# Shaping a minibinder against a Polaribacter racemase family protein

The starting design is an 82-residue minibinder directed at an aspartate/glutamate racemase family protein from Polaribacter. All structures and outcomes here come from computation, and none has been measured in an experiment.

Target sequence (possibly one domain of the protein): MLDKLMAEAGENLADAGATCILICANTMHLCIDAVKKVVNIPVIHIAEATSNSILEKNIKKVALLGTKYTMEKDFFIDILTSFGIETIIPEQEERDLIHNVIYNELASGIIDSISKEKYLIIIDKLIKSGAEGIILGCTEIPLLIQQRDVSVPVFDTTKIHANAAFELVK

Starting design: VTRRIPIVIPSVPPEAEARLSPAARRALRRAERQQERALDDLAALLDRHGLPYTIRRARVRAREADGGLELAILVSYVDVPQ

Here is the predicted structure of the unmutated complex.
């Protein structure tokens, strides 16, 4: 069981003097409660760090972009909901488009202006549906979409996650 | 006292990678890219603030799973001296 492996790893890391634990992969985030039960150091959950960043801007409704796993599985959205944040996602065909660009283009370093324009159309629809901020829920989308492209705050989850760890060591 | 930040992803031992499905291999490569991006972002913050650090990687744990597949965790440590 991945939960048991992660709990044991977390204990070993804490015993070895870790100040905090950053957990990156989406599949590992399902295990975070198991790790938190066995350590007394911060376990920095990317969705919790993102939720705090959103609330600091007085935003209560956001759109989530990422891989299909991220947009369609409940773990990220459930954490946002627990912080009082409403989350909307693109329609199914739009989710497929976002996902395919990540895997077929951005993961290989391909930055295509046509794909960027399609993303911006999807983002505009989400803003018109009430999104006050846009979550970039994977490492690749920031290669294509930057804050200057979007009229509402952009939340780059990877940078927010790293910043939370930085705040503990500065 | 050195402050230590482990950045954790799932992995398998190299000898087990050949037994993974193509989808599982893609997921592992994706996790590796996520770890690399977290390292880059944290390093950039530390550099900008003039804080020295070291980075070390280790495969920390292997566990035999049902069906003979071993599971592991790949950890990158960012160590920030006091």
């Amino acid at each position: 069981m991945l939960d048991k492996l992660m709990a044991e790893a977390g204990e070993n890391l804490a015993d070895a003097g870790a100040t905090c634990i950053l957990i990156c992969a989406n599949t590992m985030h399902l295990c975070i409660d198991a790790v938190k039960k066995v350590v007394n150091i911060p376990v920095i959950h990317i969705a919790e760090a993102t939720s705090n960043s959103i609330l600091e801007k007085n935003i209560k409704k956001v759109a989530l972009l990422g891989t299909k796993y991220t947009m369609e599985k409940d773990f990220f959205i459930d954490i946002l909901t627990s912080f009082g944040i409403e989350t909307i996602i693109p329609e199914q065909e739009e989710r497929d488009l976002i996902h395919n660009v990540i895997y077929n283009e951005l993961a290989s370093g391909i930055i295509d202006s046509i794909s960027k324009e399609k993303y911006l159309i999807i983002i505009d629809k989400l803003i018109k549906s009430g999104a006050e901020g846009i979550i970039l829920g994977c490492t690749e989308i920031p290669l294509l979409i930057q804050q200057r492209d979007v009229s509402v705050p952009v939340f780059d989850t990877t940078k927010i996650h790293a910043n939370a760890a930085f705040e503990l060591v500065k | 006292v050195t402050r230590r930040i482990p950045i954790v992803i799932p992995s398998v031992p190299p000898e087990a990678e050949a037994r993974l499905s193509p989808a599982a291999r893609r997921a592992l490569r994706r996790a590796e890219r996520q770890q690399e991006r977290a390292l880059d972002d944290l390093a950039a913050l530390l550099d900008r603030h003039g804080l020295p650090y070291t980075i070390r990687r280790a495969r920390v744990r292997a566990r035999e799973a049902d069906g003979g597949l071993e599971l592991a965790i790949l950890v990158s440590y960012v160590d920030v001296p006091q």

The binder's first strand lies alongside the target's strand around Leu22, joined to it by backbone hydrogen bonds. The binder's second helix runs across the neighbouring surface. Its Arg30 and Arg33 form salt bridges with target Glu140, while its Leu42, Leu45, Leu46 and His49 gather around target Phe166. The binder's second and third strands meet the target's N-terminal helix.

Each trial makes one or more substitutions in the best design so far and is compared with that design.

## Trial 1: Ile7Leu

Ile7Leu, in the binder's first strand, is predicted to bind better. Isoleucine rests against target Leu22, and leucine keeps that contact while also reaching target Cys24. The two side chains are the same size, but leucine branches farther from the backbone, which probably suits the shape of this nonpolar patch. Leu7 is carried forward.

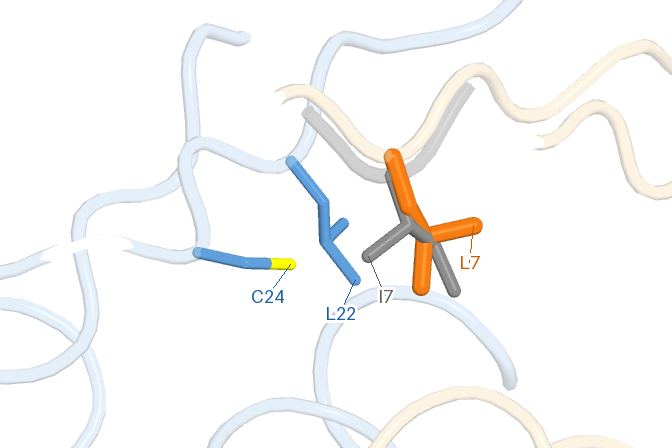
Ile7Leu beside target Leu22 and Cys24, with the old side chain in gray, the new one in orange and target residues in blue. In every panel, a dashed line is a polar contact in that particular model; the discussion ignores those that don't recur across predictions.

## Trial 2: Ala38Thr

With Ala38Thr in the second helix, the design ranks far worse. Alanine only grazes target Cys24 and Ala162, and the threonine variant has no reliable modelled position on the target. Threonine adds bulk and a hydroxyl group, but there are no dependable contacts to show whether either is responsible. Ala38 stays.

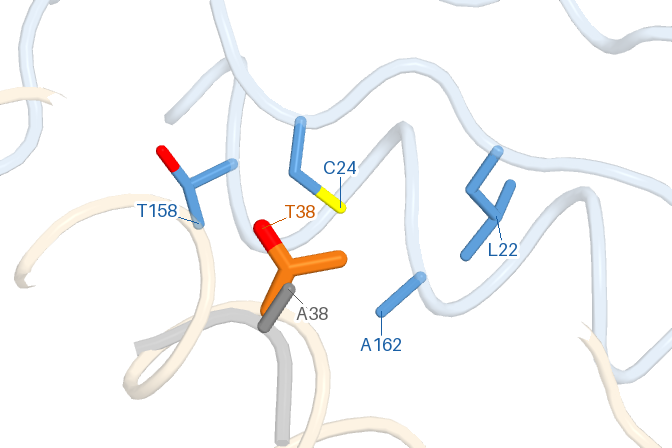
Ala38Thr with target Leu22, Cys24, Thr158 and Ala162.

## Trial 3: Arg3Gly, Gln34Arg and Tyr77Leu

Together, Arg3Gly, Gln34Arg and Tyr77Leu are predicted to bind much worse. In the first strand, glycine loses the arginine's contact with target Val169 and its hydrogen bond to the backbone of target Leu168. In the helix, Arg34 lies against target Thr139, giving up the glutamine's packing and hydrogen bond at target Cys24. In the third strand, Leu77 touches target Cys20 where tyrosine touched Leu13.

The binder also shifts, and its Arg63 loses a salt bridge to target Glu8. No single substitution can be blamed, and none is kept.

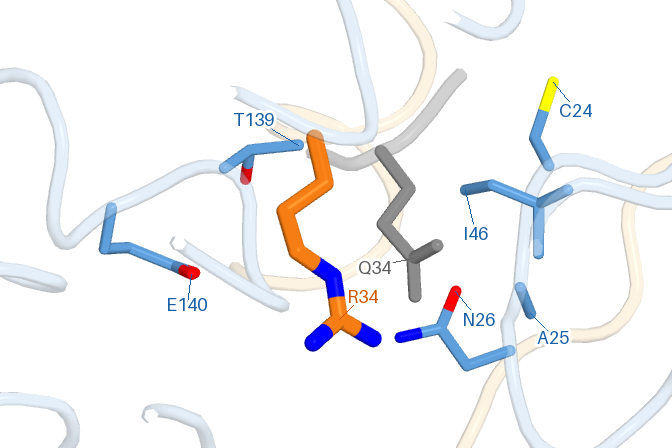
Gln34Arg with target Cys24, Ala25, Asn26, Ile46, Thr139 and Glu140.

## Trial 4: Leu7Phe, Ile9Val and Leu42Tyr

The combination of Leu7Phe, Ile9Val and Leu42Tyr ranks far worse. Each new side chain keeps its target partners: Phe7 meets Leu22 and Cys24, Val9 meets Cys24, and Tyr42 adds Ala165 to its contact with Phe166.

The losses lie nearby, where binder Ile5 leaves target Ala165, binder Val8 leaves target Met6, and binder Gln34 loses its hydrogen bond to target Cys24. The added aromatic rings may crowd the interface, though their effects cannot be separated. All three substitutions are dropped.

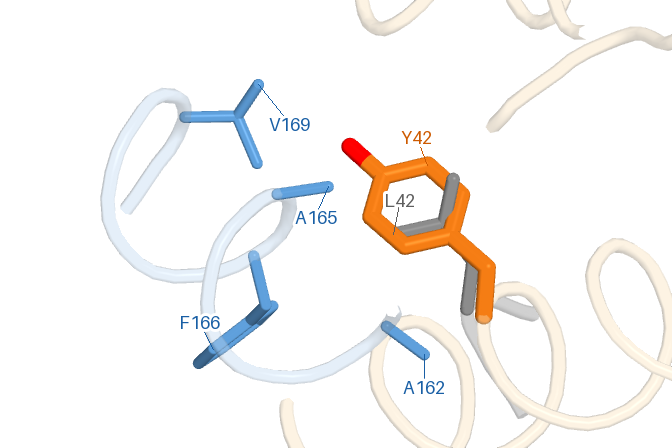
Leu42Tyr with target Ala162, Ala165, Phe166 and Val169.

## Trial 5: Val8Ile

Val8Ile, in the first strand, is predicted to bind worse. Isoleucine keeps the valine's contact with target Met6 and its backbone hydrogen bonds to target Leu22 and Cys24, and it also reaches target Ile21 and Ile23. Binder Arg37 even gains a salt bridge to target Asp156. These contacts do not explain the decline, a reminder that more contact need not mean a better design. Val8 is retained.

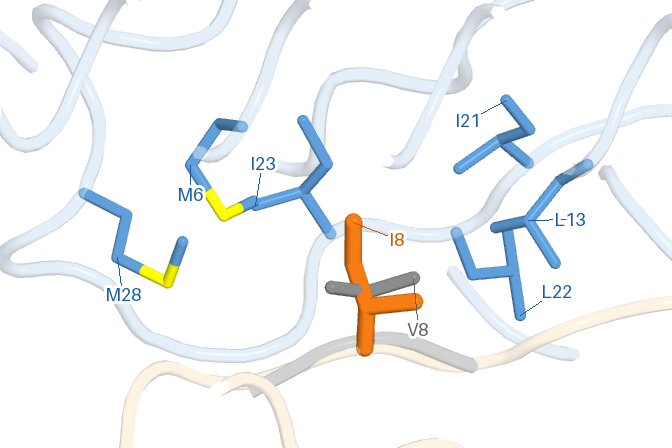
Val8Ile with target Met6, Leu13, Ile21, Leu22, Ile23 and Met28.

## Trial 6: Leu46Met and Gln82Glu

Pairing Leu46Met with Gln82Glu gives a design that ranks much worse. Methionine sits against target Phe166, as leucine does. At the binder's C-terminus, glutamine hydrogen-bonds to the backbone of target Val169, whereas glutamate makes no lasting contact.

Glutamate cannot donate a hydrogen bond as glutamine's amide can, which may account for that loss. The more flexible methionine could also contribute. Neither is adopted.

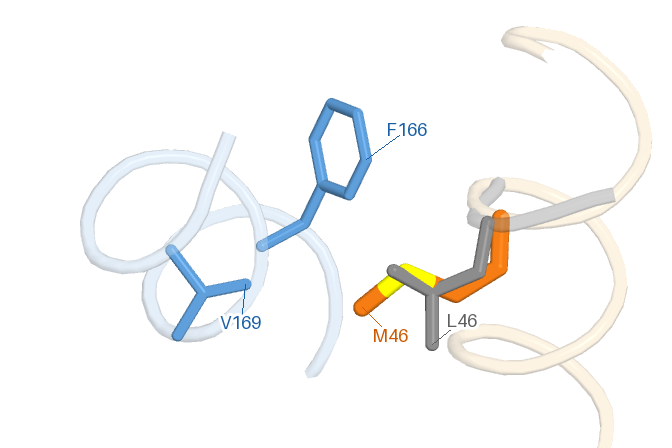
Leu46Met with target Phe166 and Val169.

## Trial 7: Leu42Phe, Ala62Asp and Arg63Pro

Predicted binding is far worse with Leu42Phe, Ala62Asp and Arg63Pro, and the variant cannot be placed on the target with confidence. Beforehand, binder Leu42 packs against target Phe166, binder Ala62 has no stable target contact, and binder Arg63 pairs with target Glu8.

Proline removes that positive charge and a backbone NH from the second strand, and aspartate is generally a poor strand former. Phenylalanine adds bulk to the helix. Any of these could matter, and the set is discarded.

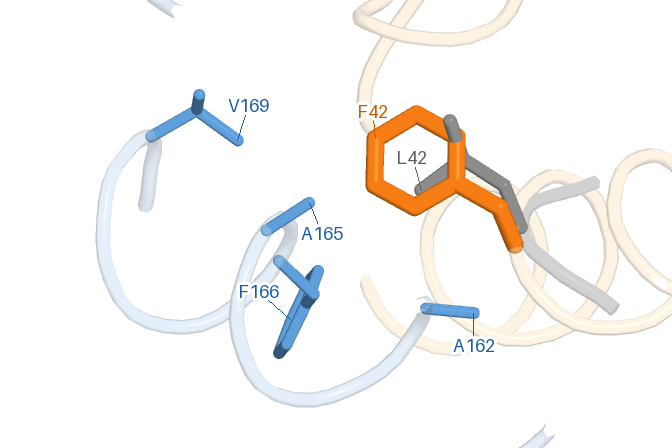
Leu42Phe with target Ala162, Ala165, Phe166 and Val169.

## Trial 8: Pro6Ala and Val8Ile

Made together in the first strand, Pro6Ala and Val8Ile rank better. Proline touches target Leu13, Ala18, Cys20 and Ile21. Alanine packs only against Leu13, but it keeps the backbone hydrogen bond to target Leu22 and adds one to target Cys20, as does binder Arg4. Ile8 again reaches target Met6, Ile21 and Ile23.

Since Val8Ile alone ranked worse, Pro6Ala makes the difference in this pair, although it is not tested by itself. Alanine has the backbone NH that proline lacks, so the strands can probably pair more fully, perhaps seating the isoleucine better too. Both are carried forward.

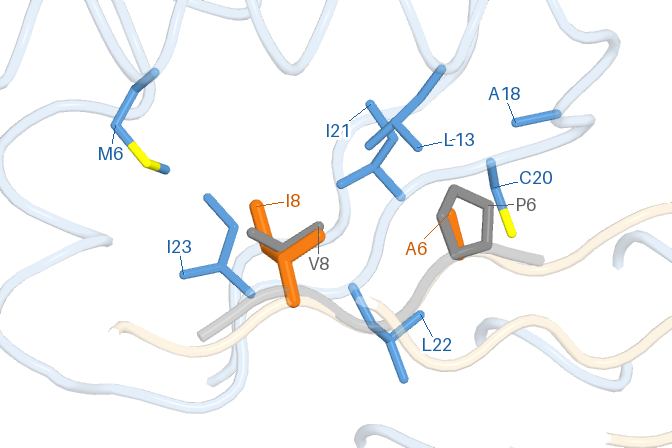
Pro6Ala and Val8Ile with target Met6, Leu13, Ala18, Cys20, Ile21, Leu22 and Ile23.

## Trial 9: Arg26Ala

Arg26Ala, in the second helix, ranks about the same. Arginine lies against target Tyr103, and alanine no longer holds any target contact. This interaction therefore seems to contribute little. With no gain from the change, Arg26 remains.

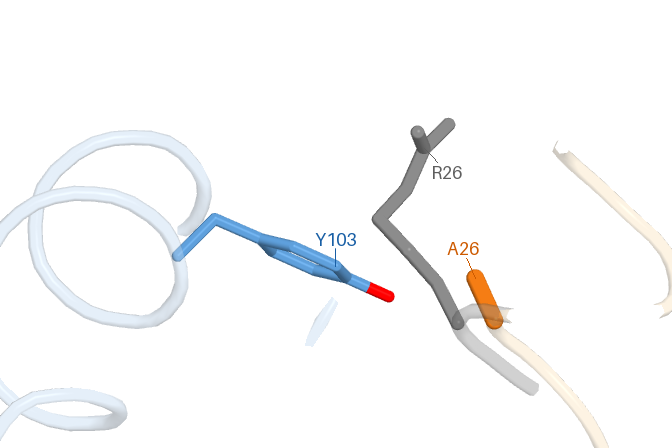
Arg26Ala with target Tyr103.

## Trial 10: Arg61Ala

The second-strand substitution Arg61Ala is predicted to bind much worse. Although Arg61 forms a salt bridge with target Glu8 in the starting design, it has no persistent target contact in the best design so far. The alanine variant yields no trustworthy binding arrangement, and the contacts do not say why. It is set aside.

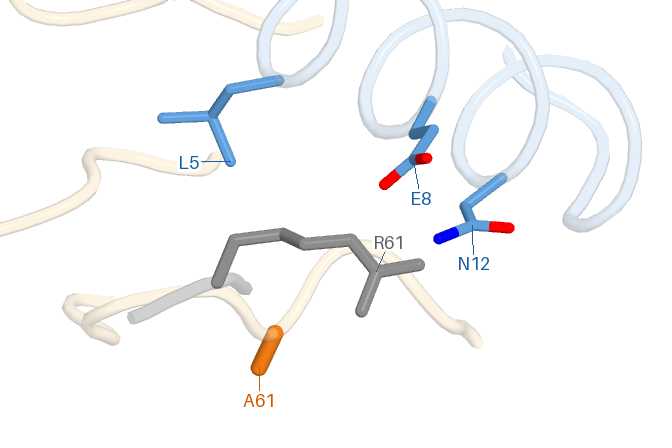
Arg61Ala, laid onto the earlier design's pose, with target Leu5, Glu8 and Asn12.

## Trial 11: Ile9Ala

Ile9Ala leaves predicted binding essentially unchanged. This first-strand isoleucine packs against target Cys24, while alanine only brushes target Cys24 and Met28. Binder Arg33 also loses its salt bridge to target Glu140, and binder Arg4 gains contact with target Gly17. A large side chain appears unnecessary at position 9, but the design keeps Ile9.

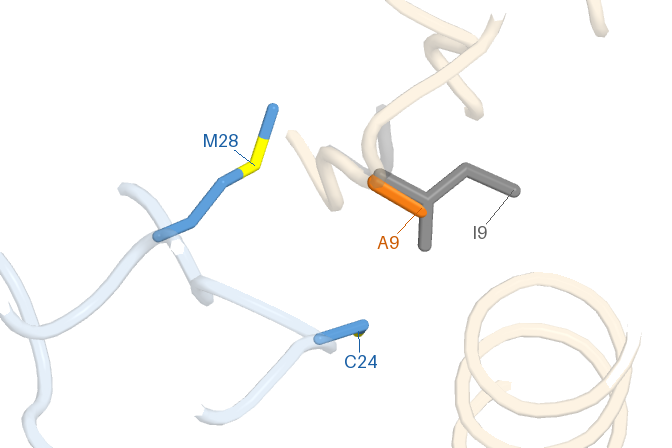
Ile9Ala with target Cys24 and Met28.

## Trial 12: Ile9Tyr

With Ile9Tyr, the design ranks far worse. The isoleucine's contact with target Cys24 gives way to a complex too uncertain to interpret. Since alanine is tolerated here, the likely problem is that tyrosine is too bulky for the available space. Ile9 stays.

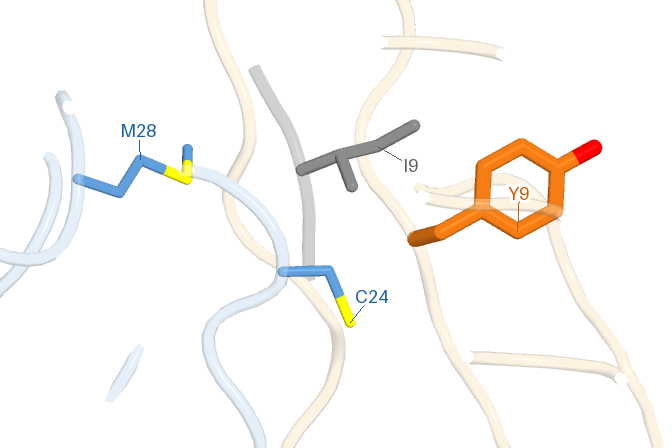
Ile9Tyr, laid onto the earlier design's pose, with target Cys24 and Met28.

## Trial 13: Arg3Lys and Tyr77Phe

Arg3Lys with Tyr77Phe is predicted to bind about as well as the best design so far. Lysine keeps the positive charge and the contact with target Val169. Phenylalanine keeps the ring against target Leu13, which suggests that the tyrosine hydroxyl adds little. The pair is not carried forward.

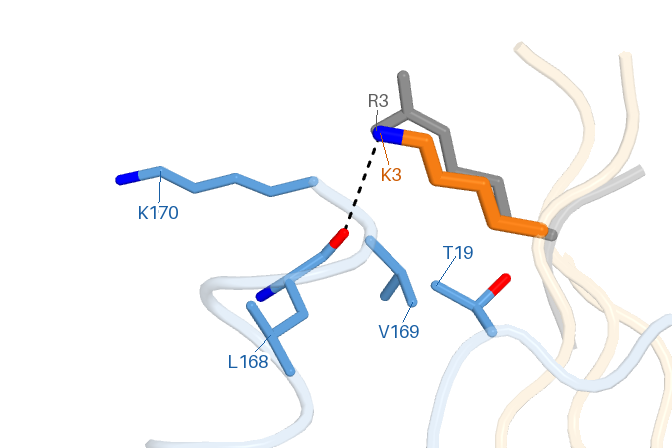
Arg3Lys with target Thr19, Leu168, Val169 and Lys170.

## Trial 14: Ala6Ser and Leu46Arg

A much worse ranking follows from Ala6Ser and Leu46Arg. Serine preserves the contact with target Leu13 and the backbone bonds to target Cys20 and Leu22, and arginine still meets target Phe166. Elsewhere, binder Arg4 loses a hydrogen bond to target Ala16, and binder Leu51 leaves target Lys170.

Both substitutions put polar groups against nonpolar surfaces, where shedding water is probably costly. Their shares of the effect are unknown, and both are rejected.

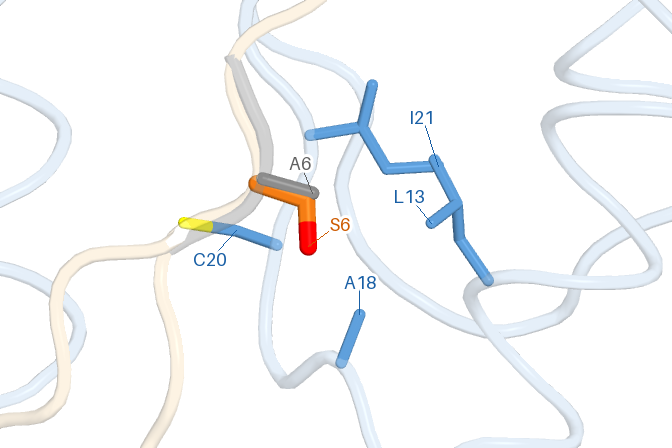
Ala6Ser with target Leu13, Ala18, Cys20 and Ile21.

## Trial 15: Arg3Glu, Ala38Thr and Arg61Ala

Combining Arg3Glu, Ala38Thr and Arg61Ala gives a design predicted to bind better. Glu3 keeps the contact with target Val169 and adds a hydrogen bond to target Thr19. Thr38 packs against target Cys24 and Ala162, where alanine only skims Thr158 and Ala162. Ala61 settles against target Glu8 and Ala9, where arginine had no stable partner, and binder Val60 gains a backbone hydrogen bond to target Asn12. Some contacts are lost, including that of binder Leu7 with target Leu22.

Ala38Thr and Arg61Ala each ranked far worse alone, the former in an earlier design, so their effects evidently depend on context. The smaller residue at 61 may let the second strand approach the target while threonine fills a gap beneath the helix. Credit belongs to the set, and all three are kept.

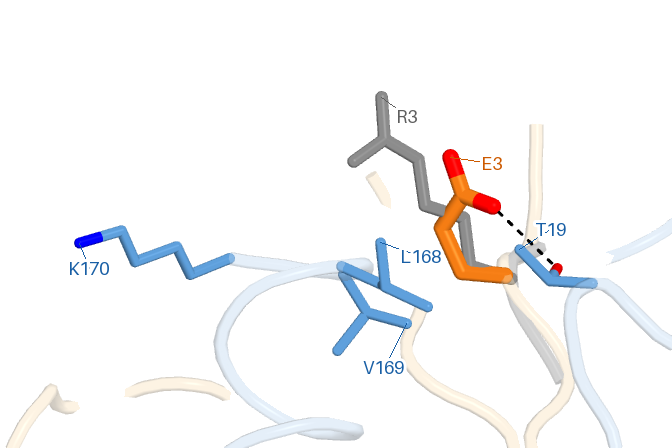
Arg3Glu with target Thr19, Leu168, Val169 and Lys170.

## Trial 16: Ile8Gln, Leu71Lys and Val80Ser

Ile8Gln, Leu71Lys and Val80Ser together rank far worse. Gln8 keeps the strand pairing, touches target Met6 and Leu13, and hydrogen-bonds to the Met6 backbone, but it loses the isoleucine's packing against target Ile21 and Ile23. In the third strand, Lys71 gives up the leucine's contact with target Met1, and Ser80 loses the valine's faint contact with target Val169.

Each change replaces a hydrophobic side chain with a polar one, which plausibly weakens the packing. None is isolated, and none is kept.

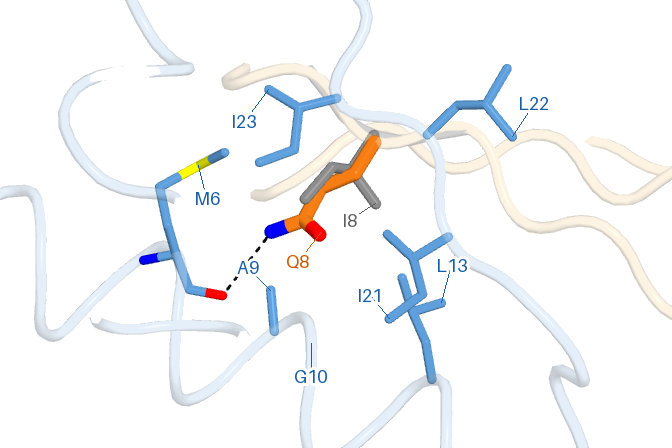
Ile8Gln with target Met6, Ala9, Gly10, Leu13, Ile21, Leu22 and Ile23.

## The final design

The best design overall comes from trial 15 and carries Arg3Glu, Pro6Ala, Ile7Leu, Val8Ile, Ala38Thr and Arg61Ala. It ranks far better than the starting design, and its interface is predicted with confidence.

Final design: VTERIALIIPSVPPEAEARLSPAARRALRRAERQQERTLDDLAALLDRHGLPYTIRRARVAAREADGGLELAILVSYVDVPQ

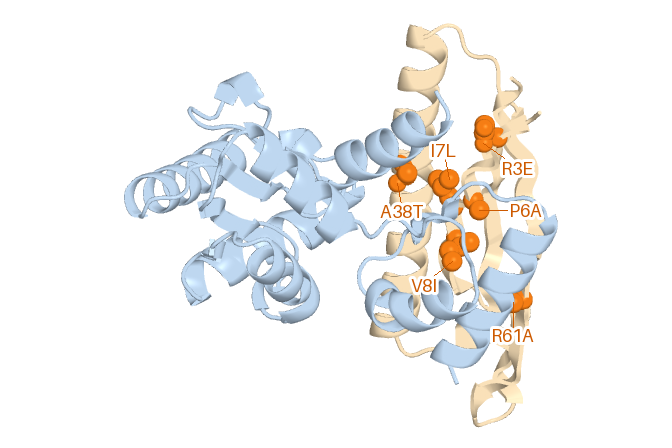
The whole final complex, with the target in pale blue, the binder in pale orange and the side chains that differ from the start as orange spheres.

## What this target wants from a binder

The predictions favor a binder strand that pairs with the target's backbone from Thr19 to Cys24. On that strand they favor a small nonpolar residue with a free backbone NH at position 6, leucine at 7, and isoleucine at 8 when alanine occupies 6. Position 9 accepts isoleucine or alanine, but tyrosine is best avoided.

Along the binder's helix, the favored design keeps leucines at 42, 45 and 46 against target Phe166, and arginines at 30, 33 and 37 facing target Glu140 and Asp156. Arg26 appears dispensable. Against the target's N-terminal helix, it keeps hydrophobic residues at 60, 71, 73 and 75, an aromatic ring at 77, and Arg63 paired with target Glu8. Binder Glu3, Thr38 and Ala61 are favored as a group.

The predictions disfavor combinations that put aromatic rings at binder positions 7 or 42, polar side chains at 6, 8, 46 or 71, or proline at 63. Those cautions rest on substitutions made together, so each is less certain for any one position.